# Designing a minibinder against an AraC family regulator

Target, an AraC family transcriptional regulator from Bacillota (possibly a single domain): MNMIESFNQTIDYLESQLTGDIDEKKVAQLSGYSYAMFSRIFSIFTGITLSEYLRYRRMTEAGLELRSSRIKVLDLALKYGYDSPDSFTAAFKSFHVFTPSEVRKGQPFVPFLN

Starting binder, 90 residues: MEVRTERERILERAEERPEGYSDEDVKVLALAFGKLSPEEFLQLAQRIAKLWAKILRGGSSEEAEKAYEFMESVVKKLLEVLEKYKEERR

Here is the predicted structure of the unmutated complex.
């Protein structure tokens, strides 16, 4: 498997784990680099850290789920790895401008405000 | 002075990317991908551009095309820097 395929498989793994824990050993196995080195390569290519990418993706998926379901904010917070609804709400508002409750009621969230 | 959202800060830094490669970044890339041809880097660029379509612009096809163009410019810049680095290592 070439380096480009390994990079893509590692990204696919990360995308499959947005609602779960990232296993650093699995990242190393798939990418062929230590987790630290993969994270550094990722940030050089993308301009954002791996942590920022995951946070962006999780917040985007959470916004989509709020608009497509009746999931409770507590359950959504737990699903995306937050300890409490309050910590999730603060992070969500910091990222999207509006709270999860406001988005559910029709306020916009980035990136789907077209 | 207005406080920017976390999303805005992330995207702004990413858009400034083509100007910001350090010598240390180039060395990391040379070690990781130093034997890839320009064509192989372009293939990687196309894959990374799909990643950025999910991040920078949301779901519209027009915004996705702009993300692809941005990522192509980033990778083109990286290729230029890596070729210069390879020449200097001779």
């Amino acid at each position: 498997m070439n380096m480009i395929e390994s990079f893509n498989q590692t990204i696919d793994y990360l995308e499959s784990q947005l609602t779960g824990d990232i296993d650093e050993k699995k990242v190393a196995q798939l990418s062929g680099y230590s987790y630290a080195m993969f994270s550094r390569i990722f940030s050089i290519f993308t301009g954002i850290t791996l942590s920022e990418y995951l946070r962006y993706r999780r917040m985007t998926e959470a916004g989509l789920e709020l608009r497509s379901s009746r999931i409770k904010v507590l359950d959504l917070a737990l699903k995306y790895g937050y300890d409490s609804p309050d910590s999730f709400t603060a992070a969500f508002k910091s990222f999207h401008v509006f709270t999860p409750s406001e988005v559910r009621k029709g306020q916009p969230f980035v990136p789907f405000l077209n | 002075m207005e406080v920017r959202t976390e999303r805005e800060r992330i995207l702004e830094r990413a858009e400034e990317r083509p100007e910001g490669y350090s010598d240390e970044d180039v060395k990391v890339l040379a070690l990781a991908f130093g034997k890839l041809s320009p064509e192989e880097f372009l293939q990687l660029a196309q894959r990374i551009a799909k990643l950025w379509a999910k991040i920078l612009r949301g779901g519209s096809s027009e915004e996705a095309e702009k993300a692809y163009e941005f990522m192509e410019s980033v990778v083109k810049k990286l290729l230029e820097v890596l070729e210069k680095y390879k020449e200097e290592r001779r």

The site was a mostly helical surface with exposed hydrophobic residues, including target Phe7, Ile11, Ile44, Phe45, Tyr56 and Phe95, and charged ones such as Asp12, Glu52 and Glu61. All structures and outcomes here are model predictions, and none came from an experiment.

Each trial was compared with the reference, meaning the best design up to that point. The first reference was the starting binder, which could not be placed confidently on the target.

## Binder helices 1 and 3 and the loop after helix 1

Trial 1 made the replacement Ile55→Lys in binder helix 3, and predicted affinity was essentially unchanged. A branched hydrophobic side chain became a flexible, charged one, but neither design had a reliable placement, so this said little about the position. The starting binder remained the reference.

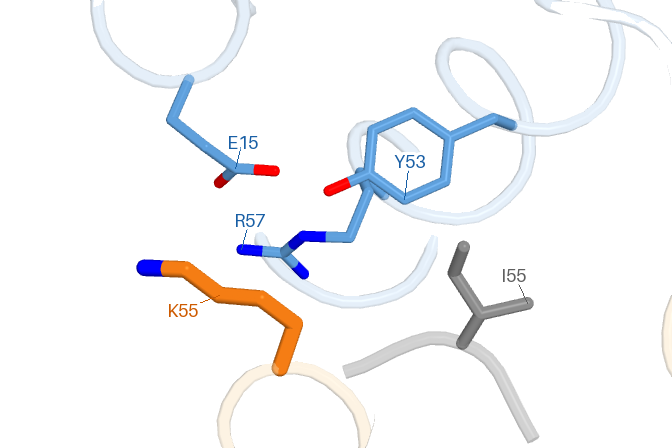
Ile55→Lys near target Glu15, Tyr53 and Arg57, with the old binder overlaid on the new pose, the old side chain gray, the new one orange and target residues blue. Dashes in these pictures mark polar contacts in a single prediction; the discussion ignores those that don't recur across predictions.

Trial 2 combined Ile10→Gly, Arg17→Asn and Trp52→Ser and was predicted to bind worse. It removed large side chains from helices 1 and 3 and a charge from a loop. Glycine tends to destabilize helices, but there were no trustworthy contacts to point to a cause.

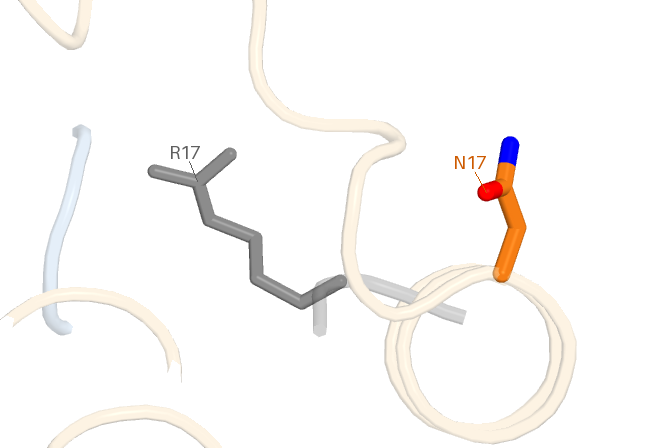
Arg17→Asn with the old binder overlaid on the new pose and no target residue close enough to draw.

Trial 3 tested Arg17→Asn alone, which was expected to reduce affinity. This loop replacement could therefore have contributed to the previous result, though the binding mode was still unresolved.

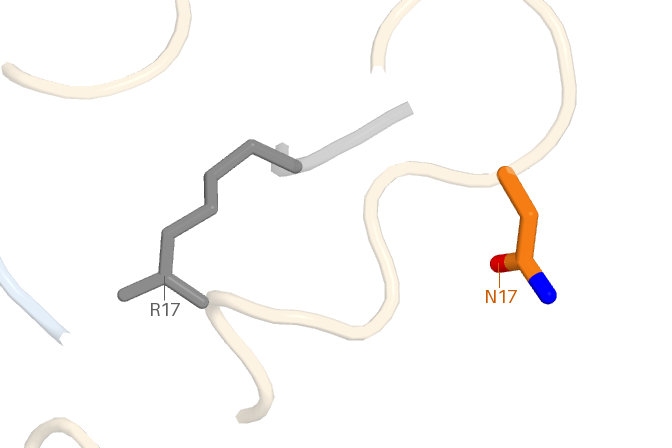
Arg17→Asn in an overlay of the old binder on the new pose, with no target residue in range.

In trial 4, Leu51→Glu was predicted to impair binding. A carboxylate is costly to bury where a leucine would fit, but without a dependable pose that explanation was only a guess.

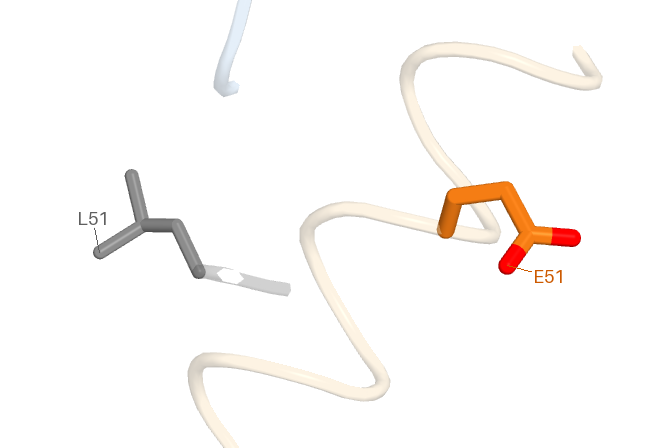
Leu51→Glu with the old binder superposed on the new pose and no target residue near enough to show.

With Arg17→Phe in trial 5, predicted affinity fell. Both a small polar residue and an aromatic one had now fared worse than arginine, perhaps because its charge mattered. The complex remained too uncertain to tell.

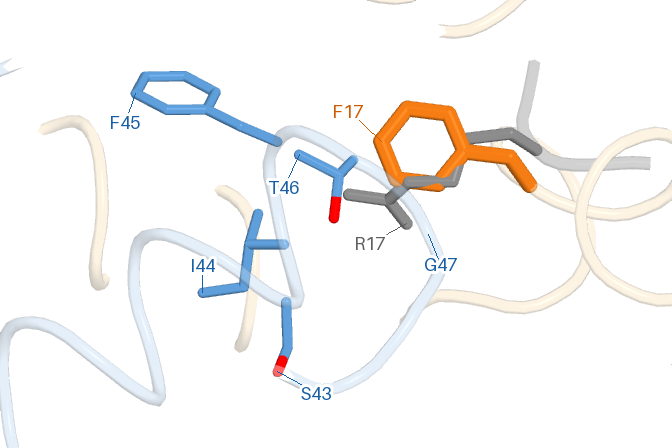
Arg17→Phe beside target Ser43, Ile44, Phe45, Thr46 and Gly47.

Trial 6, Arg7→Glu, was predicted to be damaging. It reversed a charge near the start of helix 1, again with no reliable contacts to explain the result. None of these replacements was carried forward.

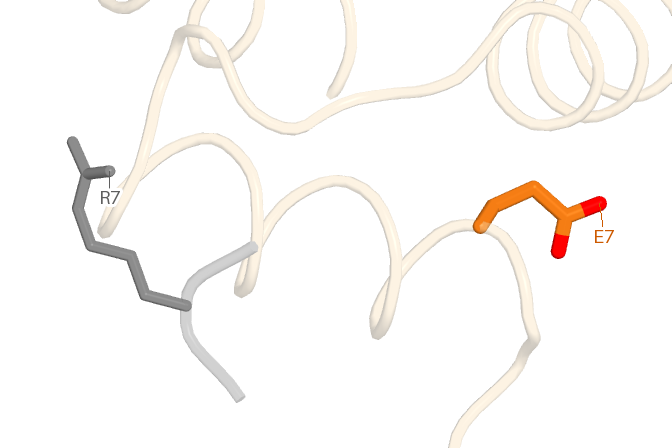
Arg7→Glu with the old binder laid over the new pose and no target residue within drawing distance.

## Around target Thr46 and Tyr53

Trial 7 introduced Val74→Arg in binder helix 4 and was predicted to improve binding. The binder now had a credible placement, with Arg74 resting against target Thr46 at the end of a helix. Arginine reaches much farther than valine, and its positive tip suits the exposed backbone carbonyls at a helix's C-terminal end, which may have helped. This design became the reference.

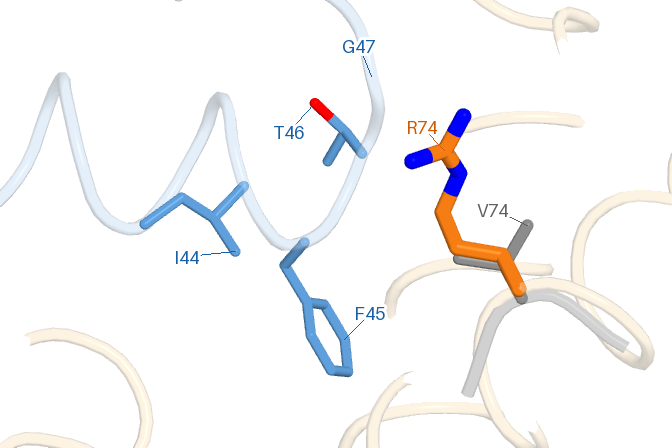
Val74→Arg beside target Ile44, Phe45, Thr46 and Gly47.

Trial 8 brought together Trp52→Pro, Lys54→Leu and Ser60→Pro, and predicted affinity rose sharply. Binder Trp52 had only grazed target Thr46, whereas Pro52 sat against target Ile48. Leu54 gave up the lysine's salt bridge to target Glu15 but still lay along target Arg57, now without a positive charge of its own. Loop residue Pro60 brushed target Val110, where serine had made no lasting contact.

Elsewhere, binder Ile55 gained packing against target Phe95, while binder Ile48 lost its contact with target Thr46 and binder Glu6 its backbone hydrogen bond with target Ser94. Helix 3 may have settled into a better fit, but no single replacement could be credited. All three entered the reference.

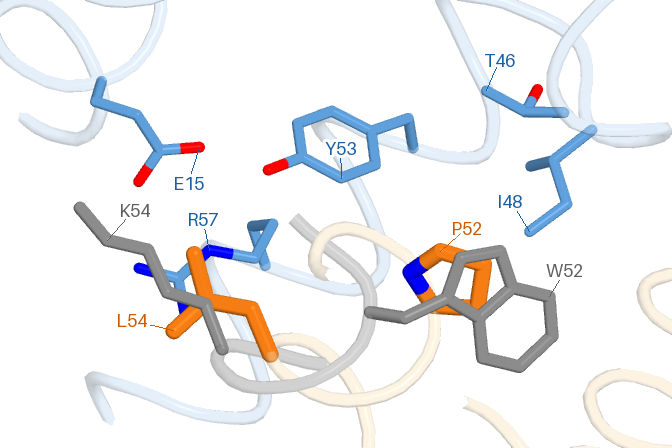
Lys54→Leu and Trp52→Pro with target Glu15, Thr46, Ile48, Tyr53 and Arg57.

Trial 9, with Leu51→Phe, Pro52→Trp and Arg74→Leu, was predicted to bind far worse. In the reference, binder Leu51 nestled among target Ile11, Phe42 and Tyr53, Pro52 met target Ile48, and Arg74 hydrogen-bonded to the backbone of target Ile44. The variant could no longer be placed with confidence. The larger rings may have crowded the interface, and a leucine side chain cannot donate a hydrogen bond, but these effects were not separable. The reference stood.

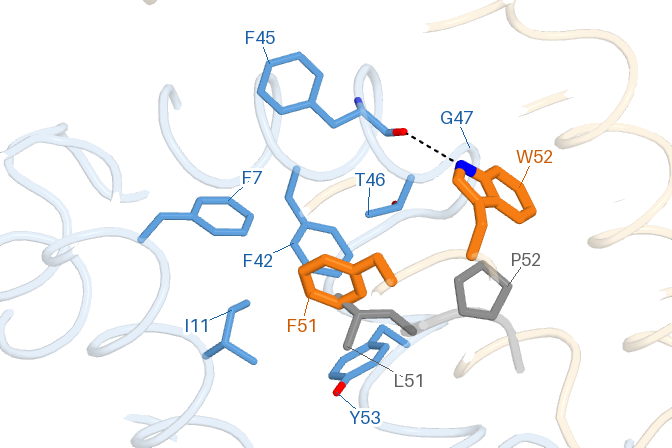
Leu51→Phe and Pro52→Trp among target Phe7, Ile11, Phe42, Phe45, Thr46, Gly47 and Tyr53.

## The hydrophobic face and its margins

Trial 10 combined Ile10→Ala, Val28→Ile and Phe33→Ile, which together were expected to reduce affinity. Binder Ala10 kept the contact with target Tyr56 but no longer reached Phe95, and Ile28 met target Arg40 and Ile44 just as valine had. Binder Phe33 had covered target Phe7, Ile41 and Phe45, whereas Ile33 touched Met3 and Phe45.

Binder Leu51 also lost target Ile11, and Pro52 lost target Ile48. New hydrogen bonds, from binder Arg47 to target Asn8 and from the Leu54 backbone to target Arg57, apparently did not make up for the thinner hydrophobic packing. The set was dropped, with the blame unassigned.

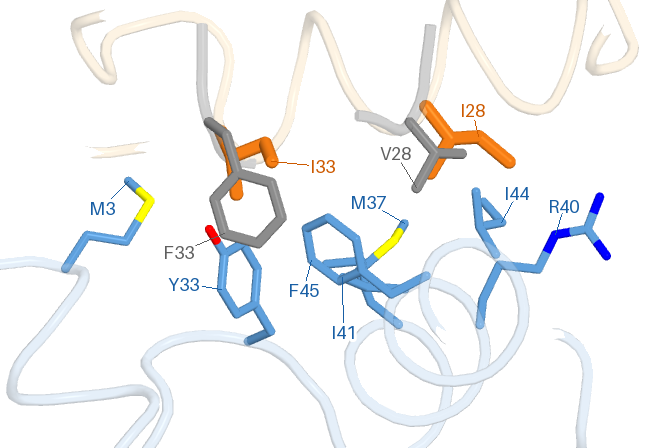
Val28→Ile and Phe33→Ile against target Met3, Tyr33, Met37, Arg40, Ile41, Ile44 and Phe45.

Arg7→Pro, in trial 11, was predicted to be severely damaging. Binder Arg7 had only skimmed target Phe95, Phe109 and Val110, yet the variant had no reliable pose. Proline lacks a backbone NH and may have distorted the start of helix 1. Since glutamate had also fared worse here, the arginine side chain itself may have mattered too.

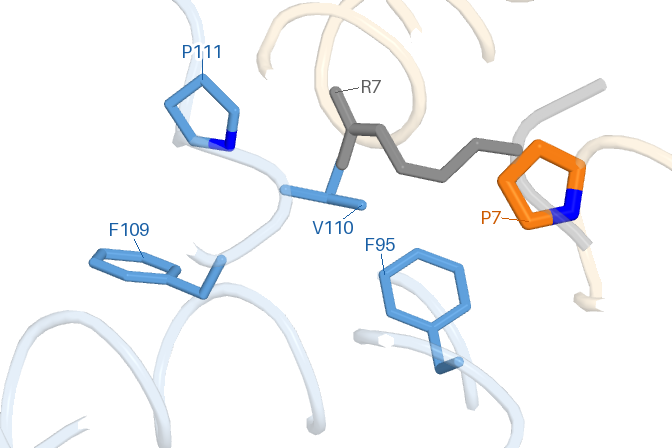
Arg7→Pro near target Phe95, Phe109, Val110 and Pro111.

In trial 12, Arg57→Ala made predicted affinity fall steeply. From the loop after helix 3, binder Arg57 had formed a salt bridge with target Glu61 and lain against Leu64. Alanine made only glancing contact with target Thr60 and Phe109. This edge seemed to need both the charge and the long aliphatic stem, so arginine stayed.

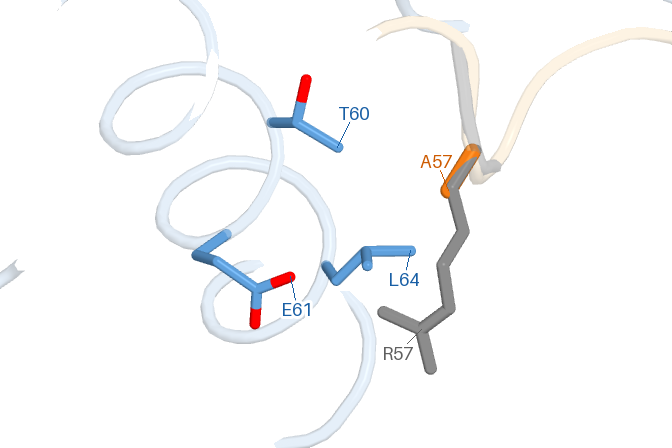
Binder Arg57→Ala beside target Thr60, Glu61 and Leu64.

Trial 13 made Leu29→Arg, Leu51→Tyr and Arg57→Lys, and was predicted to impair binding greatly. The model lost its grip on the complex, in which binder Leu29 had covered target Ile44 and Phe45, Leu51 had met Ile11, Phe42 and Tyr53, and binder Arg57 had paired with target Glu61. A charge on a hydrophobic patch and an oversized ring were plausible causes, while lysine at least preserved the positive charge. None was isolated, and none was kept.

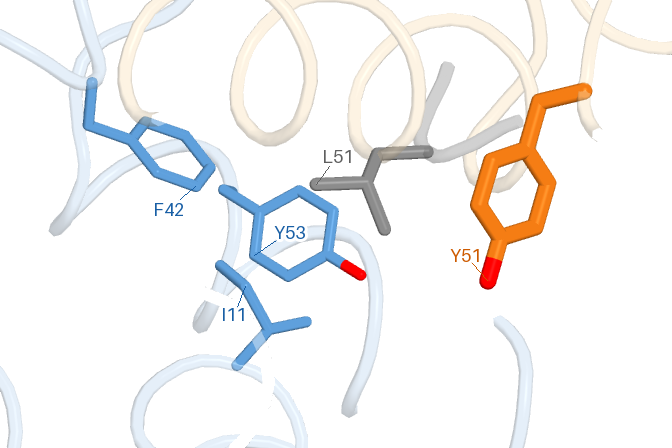
Leu51→Tyr with target Ile11, Phe42 and Tyr53, the variant overlaid on the earlier design's pose.

Trial 14, Arg74→Glu, was expected to reduce affinity substantially. The hydrogen bond to the backbone of target Ile44 disappeared, and glutamate found no steady partner, as would be expected of a negative group facing carbonyl oxygens.

The binder also shifted. Its Glu6 moved against target Arg55 and lost a hydrogen bond to Ser94, and its Arg7 gained packing and a hydrogen bond with target Tyr56. Binder Phe33 left target Phe7, and binder Arg47 lost its salt bridge to target Asp12. Arg74, which was retained, thus appeared to help position the whole binder.

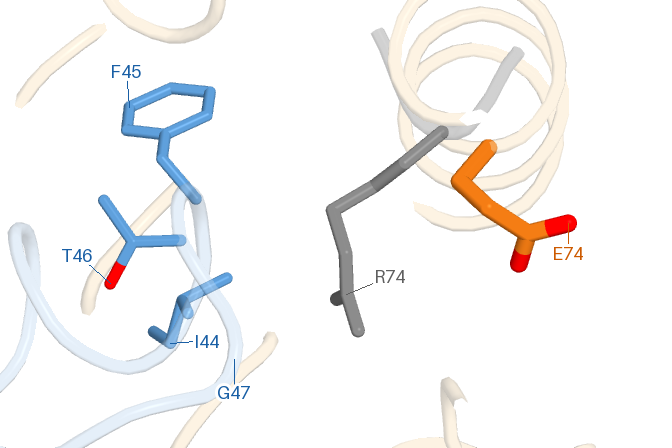
Arg74→Glu beside target Ile44, Phe45, Thr46 and Gly47.

After Tyr21→Phe in trial 15, the design was predicted to bind much worse. Both rings made only light contact with target Ile44, and the one loss elsewhere was binder Pro52's packing on target Ile48. Those contacts did not explain so large a drop. The hydroxyl may have supported the binder's own loop, and tyrosine stayed.

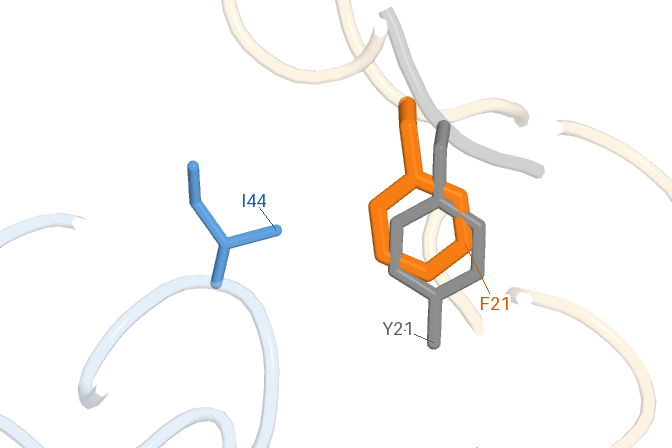
Tyr21→Phe next to target Ile44.

## The binder's N-terminus and helix 2

Trial 16, Thr5→Ser, was predicted to be advantageous. Binder Thr5 had leaned on target Val97, while Ser5 hydrogen-bonded to the backbone of target Phe95. Binder Glu6 and Arg7 gained backbone-to-backbone hydrogen bonds with target Ser94 and Phe95 respectively, and binder Arg13 gained a hydrogen bond to target Tyr56.

Both residues carry a hydroxyl, so shedding the methyl group probably let the chain approach more closely. Pro52 again lost target Ile48, suggesting that this contact was dispensable. The variant became the reference.

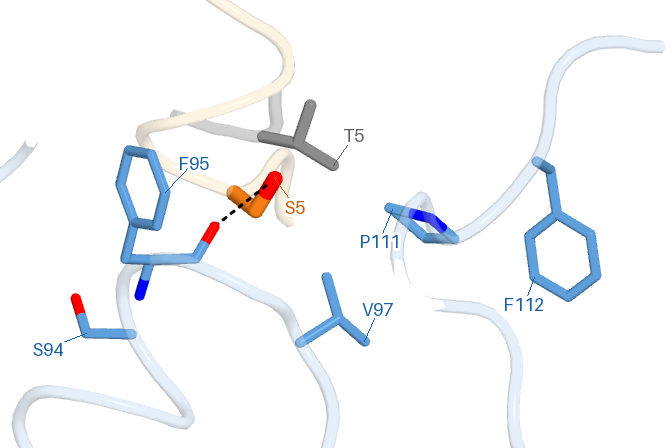
Thr5→Ser with target Ser94, Phe95, Val97, Pro111 and Phe112.

With Leu29→Pro, trial 17 was predicted to bind far worse. Binder Leu29 had rested on target Ile44, and the variant had no dependable placement. Proline removed most of that hydrophobic reach and may also have disrupted helix 2, so leucine was kept.

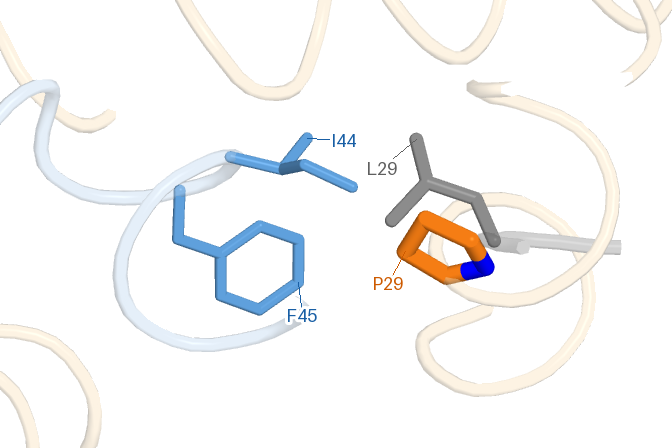
Leu29→Pro near target Ile44 and Phe45, the variant overlaid on the earlier design's pose.

In trial 18, Glu2→Val was predicted to be tolerated, with no appreciable change. Neither side chain held a lasting contact with the target, and binder Pro60 lost its packing on target Leu113 at no evident cost. The reference kept Glu2.

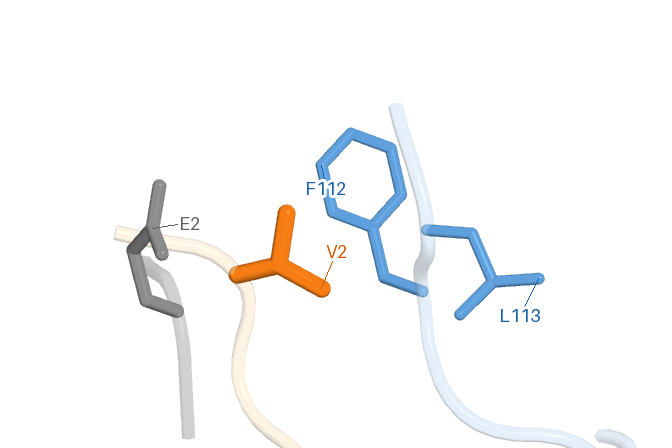
Glu2→Val near target Phe112 and Leu113.

## What this target wants from a binder

The best design came from trial 16 and carried Thr5→Ser, Trp52→Pro, Lys54→Leu, Ser60→Pro and Val74→Arg. It had a confidently modelled interface and was predicted to bind far better than the start.

Best design: MEVRSERERILERAEERPEGYSDEDVKVLALAFGKLSPEEFLQLAQRIAKLPALILRGGPSEEAEKAYEFMESRVKKLLEVLEKYKEERR

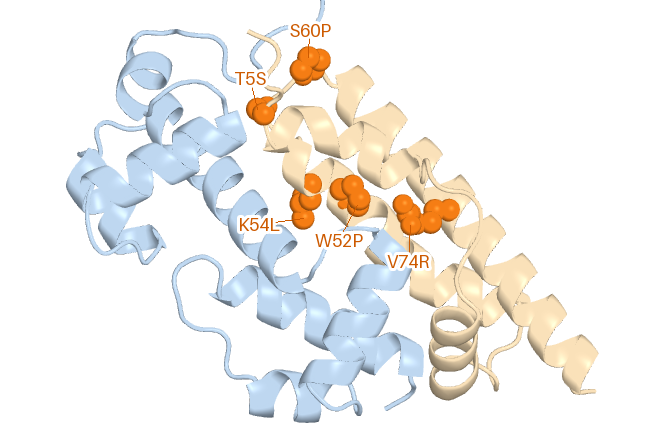
The whole final complex, with the target pale blue, the binder pale orange and side chains that differ from the start as orange spheres.

The predictions favored a broad hydrophobic center. Binder Phe33, Leu44 and Ile48 covered target Phe7 and Phe45, while binder Val28, Leu29 and Leu78 gathered around target Ile44. Binder Leu51 fitted against target Ile11, Phe42 and Tyr53, and Ile55 against target Tyr53, Tyr56 and Phe95. Several of these roles rested on the modelled structure alone. Pro52, Leu54 and Pro60 were supported only as a group.

At the edges, the predictions favored long, positive side chains, with binder Arg74 at the target backbone around Ile44 and Phe45, and binder Arg57 at target Glu61 and Leu64. Binder Arg13 and Arg47 formed further modelled salt bridges with target Glu52 and Asp12. A small serine at binder position 5 went with backbone pairing along target Ser94 and Phe95, and position 21 preferred tyrosine to phenylalanine for reasons that remained unclear.

The predictions argued against proline at binder positions 7 and 29, glutamate at 7, 51 and 74, alanine at 57, and asparagine or phenylalanine at 17. Aromatic rings at 51, a charge at 29 and smaller side chains at 10 and 33 also looked unfavorable, although each was tested only alongside other replacements.